User: A binder for this site has to cover exposed aromatic and aliphatic side chains while accommodating the charges and backbone groups around them. What chemistry does both? The target is a Flavobacterium protein of the murein L,D-transpeptidase catalytic domain family.

Target: MKKKLTILLLCSFHFIVAQGNQEIIKKAYEIQTKWGFKATNKNIVTLIDFSKSIEEARLYVIDLKNSKILLTSNVDHGSGSGTGLTPTLFSNTEGSNATSLGCYVTLQTYKGTWGYSLRLNGLEDNKNSNALKRNIVVHSSKRMYNKFSLGCFSVPDKNANMLIDLIKNGSLVYAYQ

Starting minibinder: QLTNEESVELLEEIFEKVLNKDADKKEQKIIKKQLKQLMKSDDEDIRFPAKKLLHLFKRQFGQ

Co-folded model of the target and the binder:
């Protein structure tokens, strides 16, 4: 009886995880349908779900050609978006240090004083169009634990290089709540 | 003059202090001066964070 109950619980867990992944992948296709004309790399979409806690994985890289998630990661939000577990304020304003929601397209990488980094262009005039002016980039976090950024998308050091290499040079990134 | 590595370390220290409001009035004067100097850097990876931190500084300390 315990072995059969354990197997049933494991099967239910796999079913719940598969439904969650399918919903994420479905959203990536919807974003590609809406914004794909702006992307030179139409096979990769990155979703950042800011309804989830800074302590959870909330960044997903989706391979649309194979309909699978390539990478799941934590990601910081800007200190101007609040110091709680989820952001409560978003801004396109220079100096706000807040996260901007909306669709971005990735540009080129560079190796700067903070390391390997990826430039982003914001595609939505009312949400994130100041991304280049604000120097909003993807880079590694310098802190181990749930650090807030100055508006950038910083990720754990263990994921940063793989993330940047998967998404660089013209793929879509969509930040939402 | 600070090296780029020293400037990064200073920016990280300033960020922690400003974010947590962990600076007395004497330290605030020093931090403000340091940020203004770092904003003159030819390195965008020093200049932009310094500019962003000065905005956070003004918000946190009412200056």

Advisor: Every structure and outcome here comes from prediction, with no affinity measured. The binder has 63 residues, and all higher residue numbers belong to the target.

Binder helix 1 sets Val8, Leu11 and Glu12 against target Trp114, and Phe15 against Phe148 and Leu150. On helix 3, Asp45 hydrogen-bonds to Tyr110 and the Thr113 backbone, while Glu44 and Lys51 form salt bridges with Arg119 and Glu94. Each mutant is compared with the parent sequence, the best design so far.

User: What do Asn4→Glu, Asp45→Arg, Lys51→Arg and Leu56→Met do?

Advisor: This mutant is computed to be unfavorable and is dropped. It has no reliable pose, so explanations are inferences from the parent's contacts. Asn4 and Leu56 only graze the target, making the long, positive arginine in Asp45's hydrogen-bonding site a likelier cause.

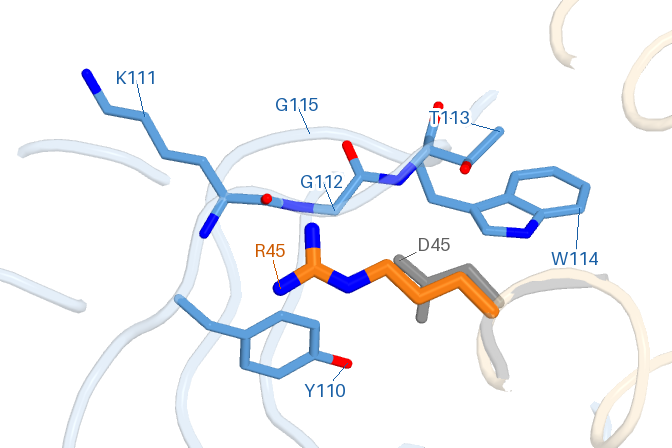
Asp45→Arg is overlaid on the parent pose near Tyr110, Thr113 and Trp114, with the old side chain gray, the new one orange and target residues blue. The close-ups each come from a single predicted structure, whose polar contacts are dashed; the text follows the consensus of the predictions, so the two can differ.

User: And Leu11→Phe with Phe48→Leu?

Advisor: The pair is computed to be neutral, so the parent sequence stays. Phe11 keeps Trp114 and also reaches Leu150, but the smaller Leu48 hardly meets Asn135, and Glu44 loses its salt bridge. Gains and losses may cancel.

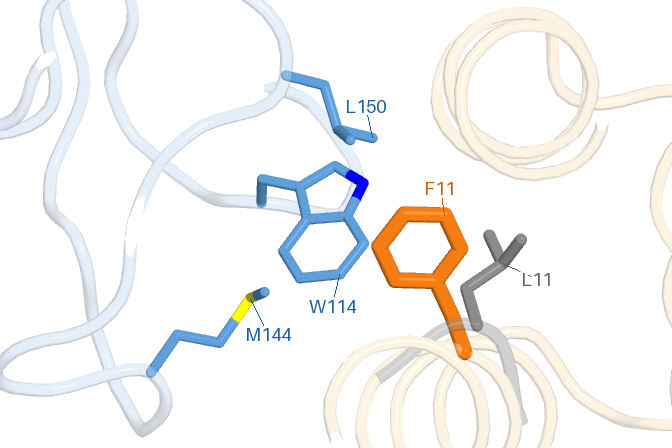
Leu11→Phe is shown with target Trp114, Met144 and Leu150.

User: What about Asp45→Asn and Lys52→Arg?

Advisor: They are computed to be unfavorable. Asn45 removes the charge beside Tyr110, and arginine may not reproduce Lys52's hydrogen bonds to the Arg134 and Asn135 backbone. With the placement uncertain, either could be responsible.

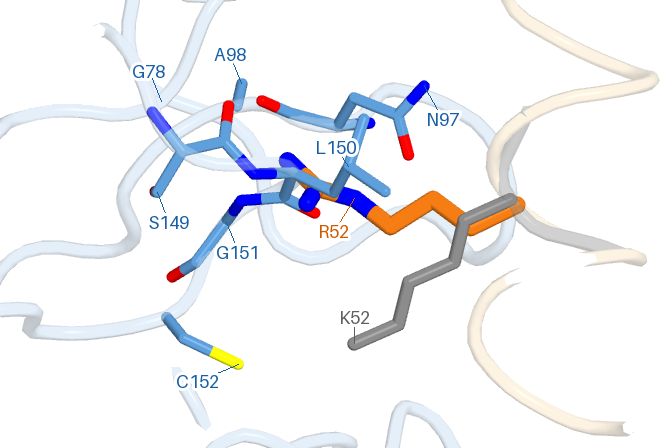
Lys52→Arg is overlaid on the parent pose near target Asn97 and Leu150.

User: How do Val8→Ala and His55→Tyr fare?

Advisor: This mutant is computed to be favorable and becomes the parent sequence. Ala8 keeps Trp114 but gives up Thr113, Tyr55 lies against Gly95 as histidine does, and Pro49 eases away from Trp114. These contacts do not explain the gain.

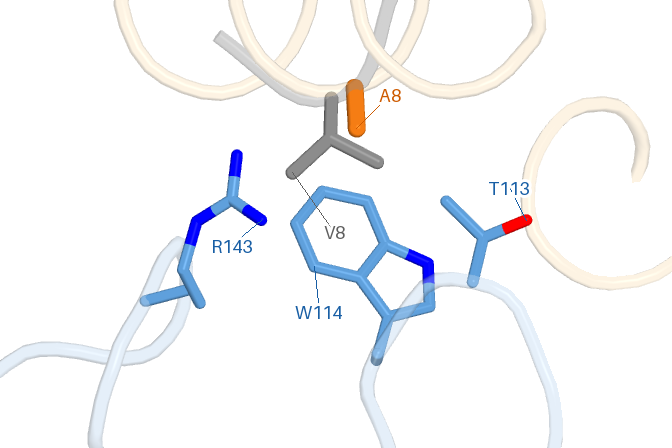
Val8→Ala is shown with target Thr113, Trp114 and Arg143.

User: What follows from Glu44→Thr and Pro49→Leu?

Advisor: The result is computed to be unfavorable. Leu49 gains packing against Trp114 and Met144, but the short, neutral Thr44 loses Arg119, and Asp45 loses a backbone hydrogen bond to Trp114. The polar losses may outweigh the added packing.

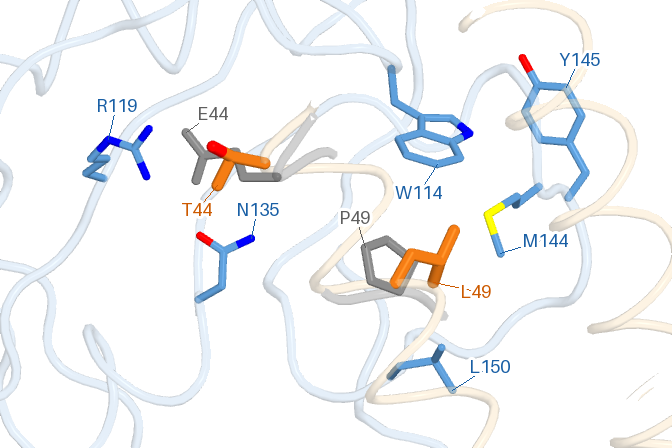
Pro49→Leu and Glu44→Thr appear with target Trp114, Arg119 and Met144.

User: And Phe15→Lys with Glu44→Arg?

Advisor: Together they are computed to be strongly unfavorable. No dependable pose emerges, but Lys15 would bring charge to nonpolar Leu150, and Arg44 would face Arg119 with a like charge.

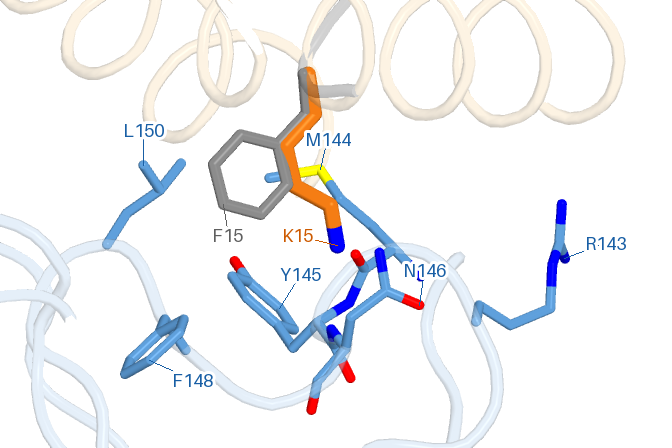
Phe15→Lys is overlaid on the parent pose near target Phe148 and Leu150.

User: What about Glu5→Asp and Ala8→Pro?

Advisor: This mutant is computed to be strongly unfavorable. Its placement is unresolved. Asp5 retains the charge that pairs Glu5 with Arg143, so suspicion falls on proline, which lacks a backbone NH and may distort helix 1 beside Trp114.

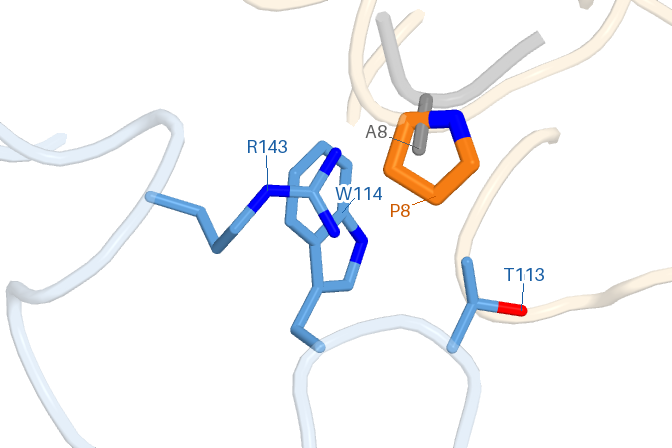
Ala8→Pro is overlaid on the parent pose near target Thr113 and Trp114.

User: How about Lys52→Leu and Leu56→Tyr?

Advisor: These edits are computed to be strongly unfavorable, with no trustworthy pose. Leucine's side chain cannot replace Lys52's hydrogen bond to the Arg134 backbone, and tyrosine may crowd Ser79 and Asn97, which Leu56 only brushes.

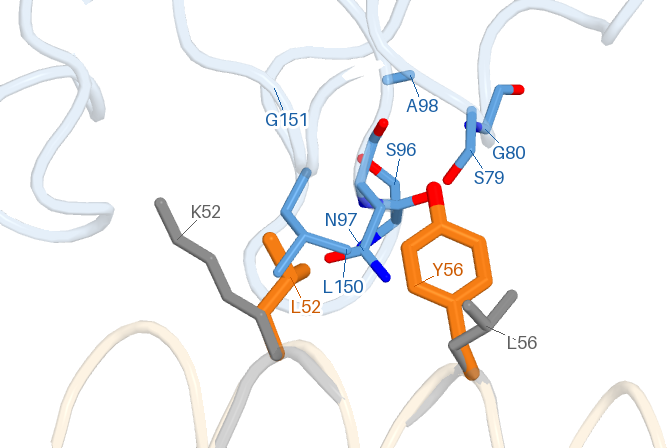
Lys52→Leu and Leu56→Tyr are overlaid on the parent pose near target Ser79, Asn97 and Leu150.

User: What do Leu11→Lys and Glu12→Arg do?

Advisor: Their effect is computed to be strongly unfavorable. The new contacts are uncertain, but Lys11 would put charge against Trp114, and Arg12 could repel Arg143, the salt-bridge partner of Glu12.

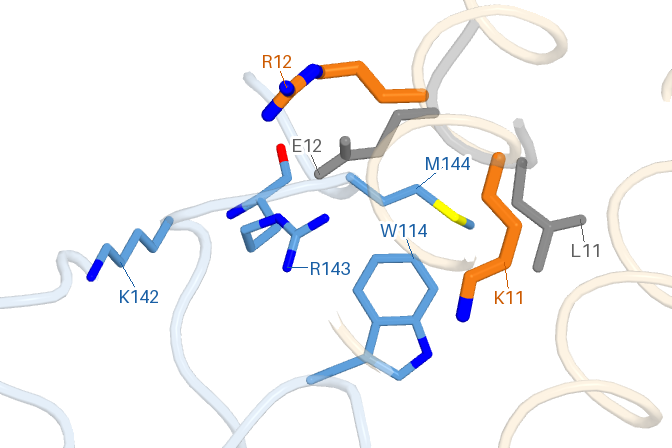
Glu12→Arg and Leu11→Lys are overlaid on the parent pose near target Trp114 and Arg143.

User: And Asp45→Tyr with Leu53→Gln?

Advisor: The pair is computed to be strongly unfavorable, and the binder cannot be placed reliably. Tyrosine is probably too large for Asp45's niche along Gly112 to Trp114, while glutamine makes a Leu150 contact polar.

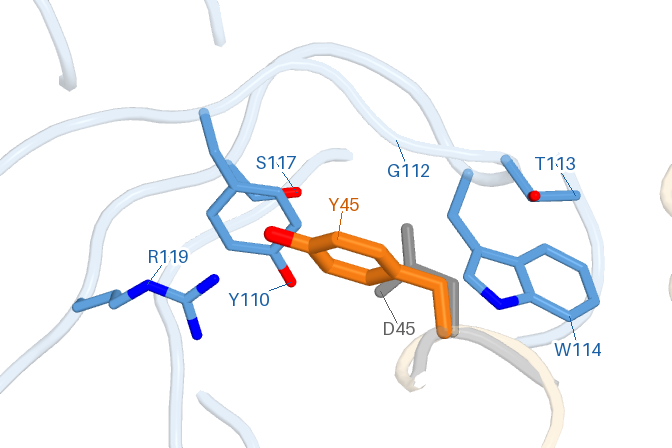
Asp45→Tyr is overlaid on the parent pose near target Tyr110, Thr113 and Trp114.

User: What about Glu5→Lys and Lys51→Tyr?

Advisor: They are computed to be strongly unfavorable. Although the pose is unclear, both would remove salt bridges, by reversing the charge facing Arg143 and neutralizing the one facing Glu94.

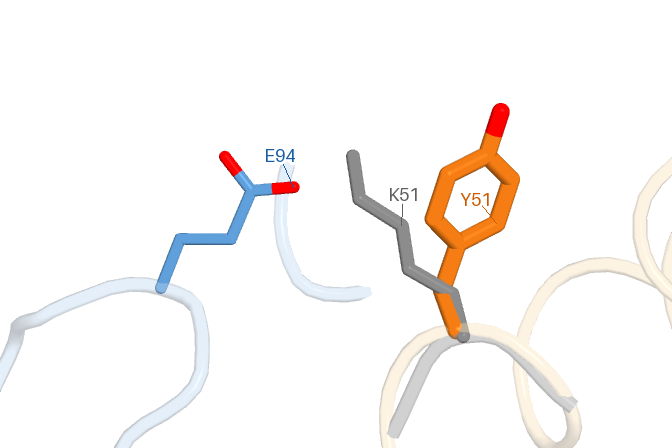
Lys51→Tyr is overlaid on the parent pose near target Glu94.

User: How do Leu11→Ile, Glu12→Phe, Leu53→Gly and Leu56→Ala fare?

Advisor: This mutant is computed to be unfavorable, without a settled pose. Gly53 removes a side chain from Leu150 and may loosen helix 3, though changing two neighbors of Trp114 could also contribute.

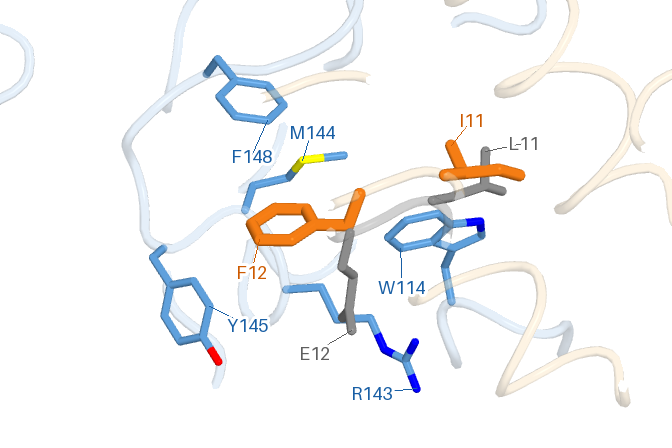
Glu12→Phe and Leu11→Ile appear with target Trp114, Arg143 and Met144.

User: And Glu16→Ser with Phe48→Asn?

Advisor: The pair is computed to be strongly favorable and joins the parent sequence. Asn48 still rests against Asn135 and adds a hydrogen bond that phenylalanine cannot make. Ser16 only skims Asn146, but neighboring Phe15 and Leu19 now settle against that residue. Either edit could supply the gain.

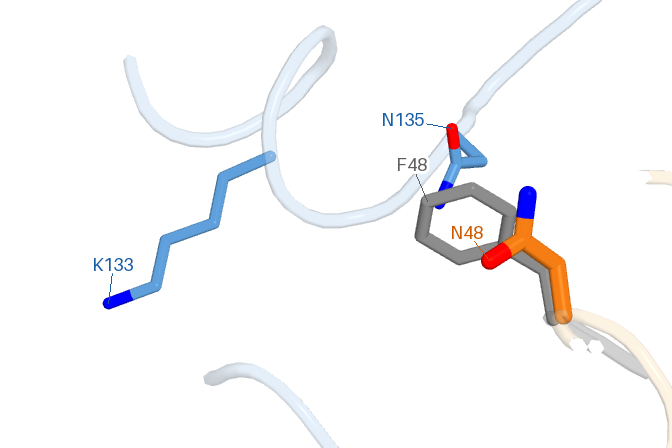
Phe48→Asn is shown with target Lys133 and Asn135.

User: What about Asp45→Glu, Lys52→Arg, Leu53→Phe and Arg59→Thr?

Advisor: The combination is computed to be strongly unfavorable. Its geometry is uncertain, but three interface side chains grow and may no longer fit. Threonine is also probably too short for Arg59's hydrogen bonds to the Gly95 and Ser96 backbone.

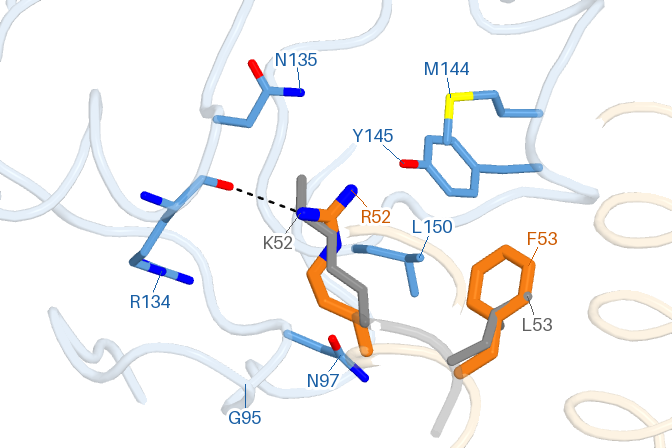
Lys52→Arg and Leu53→Phe appear with target Asn97, Asn135 and Leu150.

User: What do Glu9→Asp and Glu12→Met do?

Advisor: They are computed to be strongly unfavorable, leaving no credible pose. Met12 gives up a salt bridge to Arg143, and Asp9 shortens another acid near it. Poorer pairing with that arginine is plausible, but neither edit is isolated.

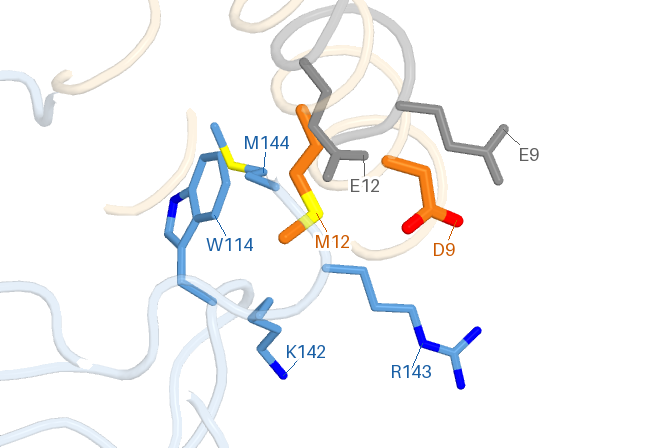
Glu12→Met and Glu9→Asp appear with target Trp114, Arg143 and Met144.

User: And Glu5→Asp, Glu12→Met, Pro49→Tyr and Lys52→Gln?

Advisor: This mutant is computed to be favorable and is the new parent sequence. Asp5 keeps the Arg143 salt bridge, while Met12 lies along Trp114, Arg143, Met144 and Tyr145. Tyr49 covers Trp114 and Leu150, which proline scarcely reaches. Gln52 trades hydrogen bonds with the Arg134 and Asn135 backbone for one at Gly95.

Fuller nonpolar coverage may explain the gain. Asp5 and Met12 each also occur in a strongly unfavorable mutant, so the accompanying edits matter.

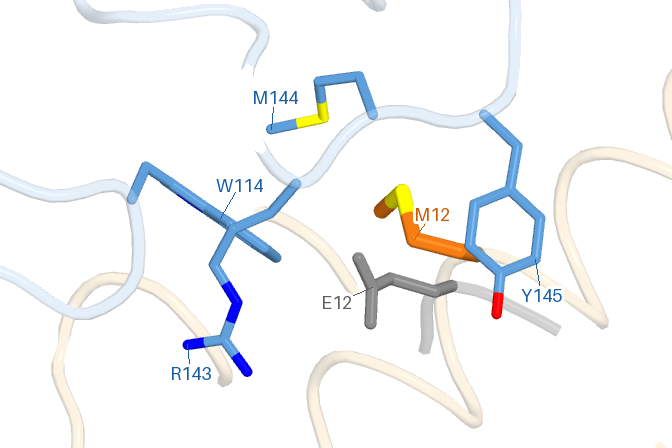
Glu12→Met is shown with target Trp114, Arg143, Met144 and Tyr145.

User: How about Asp5→Tyr and Met12→Glu?

Advisor: The change is computed to be unfavorable. Tyr5 loses the Arg143 salt bridge, and Glu12 does not restore it, making a hydrogen bond to Trp114 in place of methionine's broad packing. Asn48 also loses its hydrogen bond. Any of these losses could contribute.

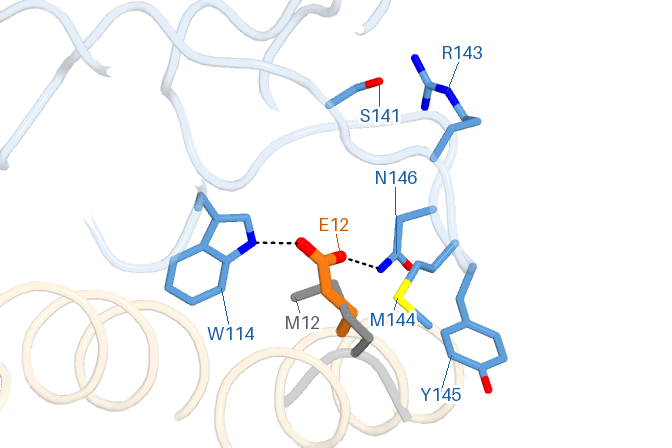
Met12→Glu is shown with target Trp114, Arg143 and Tyr145.

User: What about Ala8→Lys, Glu44→Ile, Asp45→Asn and Tyr55→His?

Advisor: These are computed to be strongly unfavorable. Ile44 loses Arg119, and Asn45 bonds to the Lys111 backbone instead of Tyr110. Lys8 reaches the Thr113 backbone and His55 keeps Gly95, but Asp5 leaves Arg143 and Leu11 leaves Trp114, suggesting that both helices sit less well.

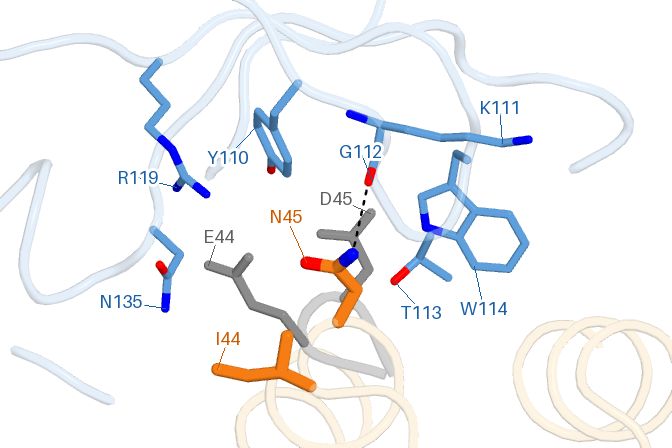
Asp45→Asn and Glu44→Ile appear with target Tyr110, Lys111 and Arg119.

User: And Asp5→Ser, Phe15→Gln, Asp43→Asn and Gln52→Ser?

Advisor: This mutant is computed to be strongly unfavorable. Ser5 loses Arg143 and Ser52 loses Gly95, while Asn43 in the binder's loop keeps its bond to Thr113. Gln15 retains Asn146 and Leu150 and adds a hydrogen bond to the Phe148 backbone, apparently too little to offset the lost ring and polar contacts.

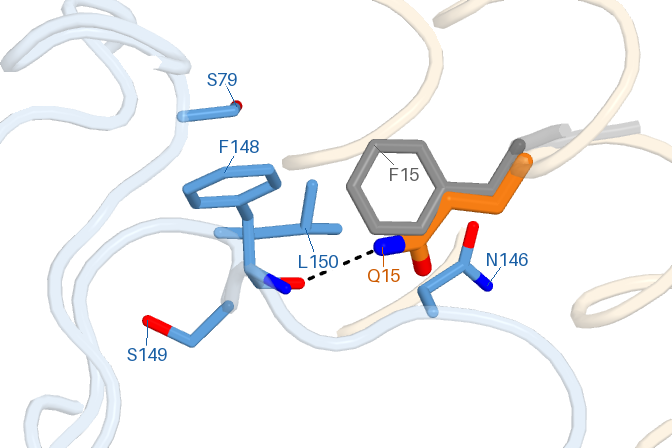
Phe15→Gln is shown with target Asn146, Phe148 and Leu150.

User: Which design is best overall?

Advisor: It carries Glu5→Asp, Val8→Ala, Glu12→Met, Glu16→Ser, Phe48→Asn, Pro49→Tyr, Lys52→Gln and His55→Tyr. It is computed to be strongly favorable relative to the start, with a confidently predicted interface.

Final sequence: QLTNDESAELLMEIFSKVLNKDADKKEQKIIKKQLKQLMKSDDEDIRNYAKQLLYLFKRQFGQ

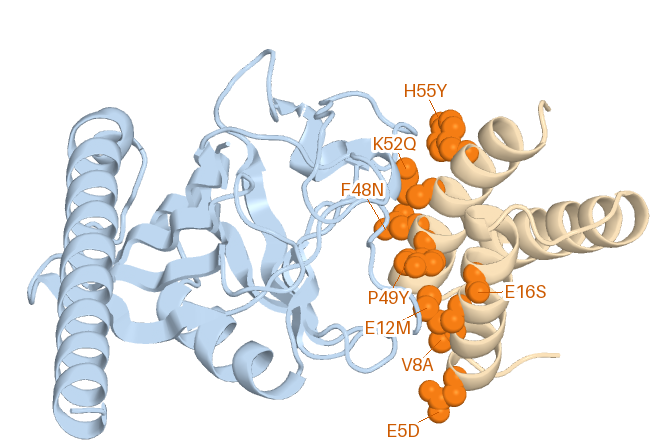
The final complex shows the target in pale blue and the binder in pale orange, with side chains that differ from the start as orange spheres.

User: What does this target want from a binder?

Advisor: The predictions favor a largely nonpolar cover over target Trp114 and Leu150, supplied by a small Ala8, aliphatic Leu11 and Leu53, flexible Met12, and aromatic Phe15 and Tyr49. Around it they favor matched charges: acids at binder positions 5 and 44 for Arg143 and Arg119, and lysine at 51 for Glu94.

They also favor hydrogen-bonding groups of suitable reach: Asp45 for Tyr110 and Thr113, Asn48 for Asn135, and Gln52 and Arg59 for the loop from Gly95 to Asn97.

They disfavor mutants that replace Asp45, put lysine at 11 or 15, reverse the acids facing target arginines, or place proline at 8 or glycine at 53. Because every mutant combines edits, each preference for a single position remains an inference.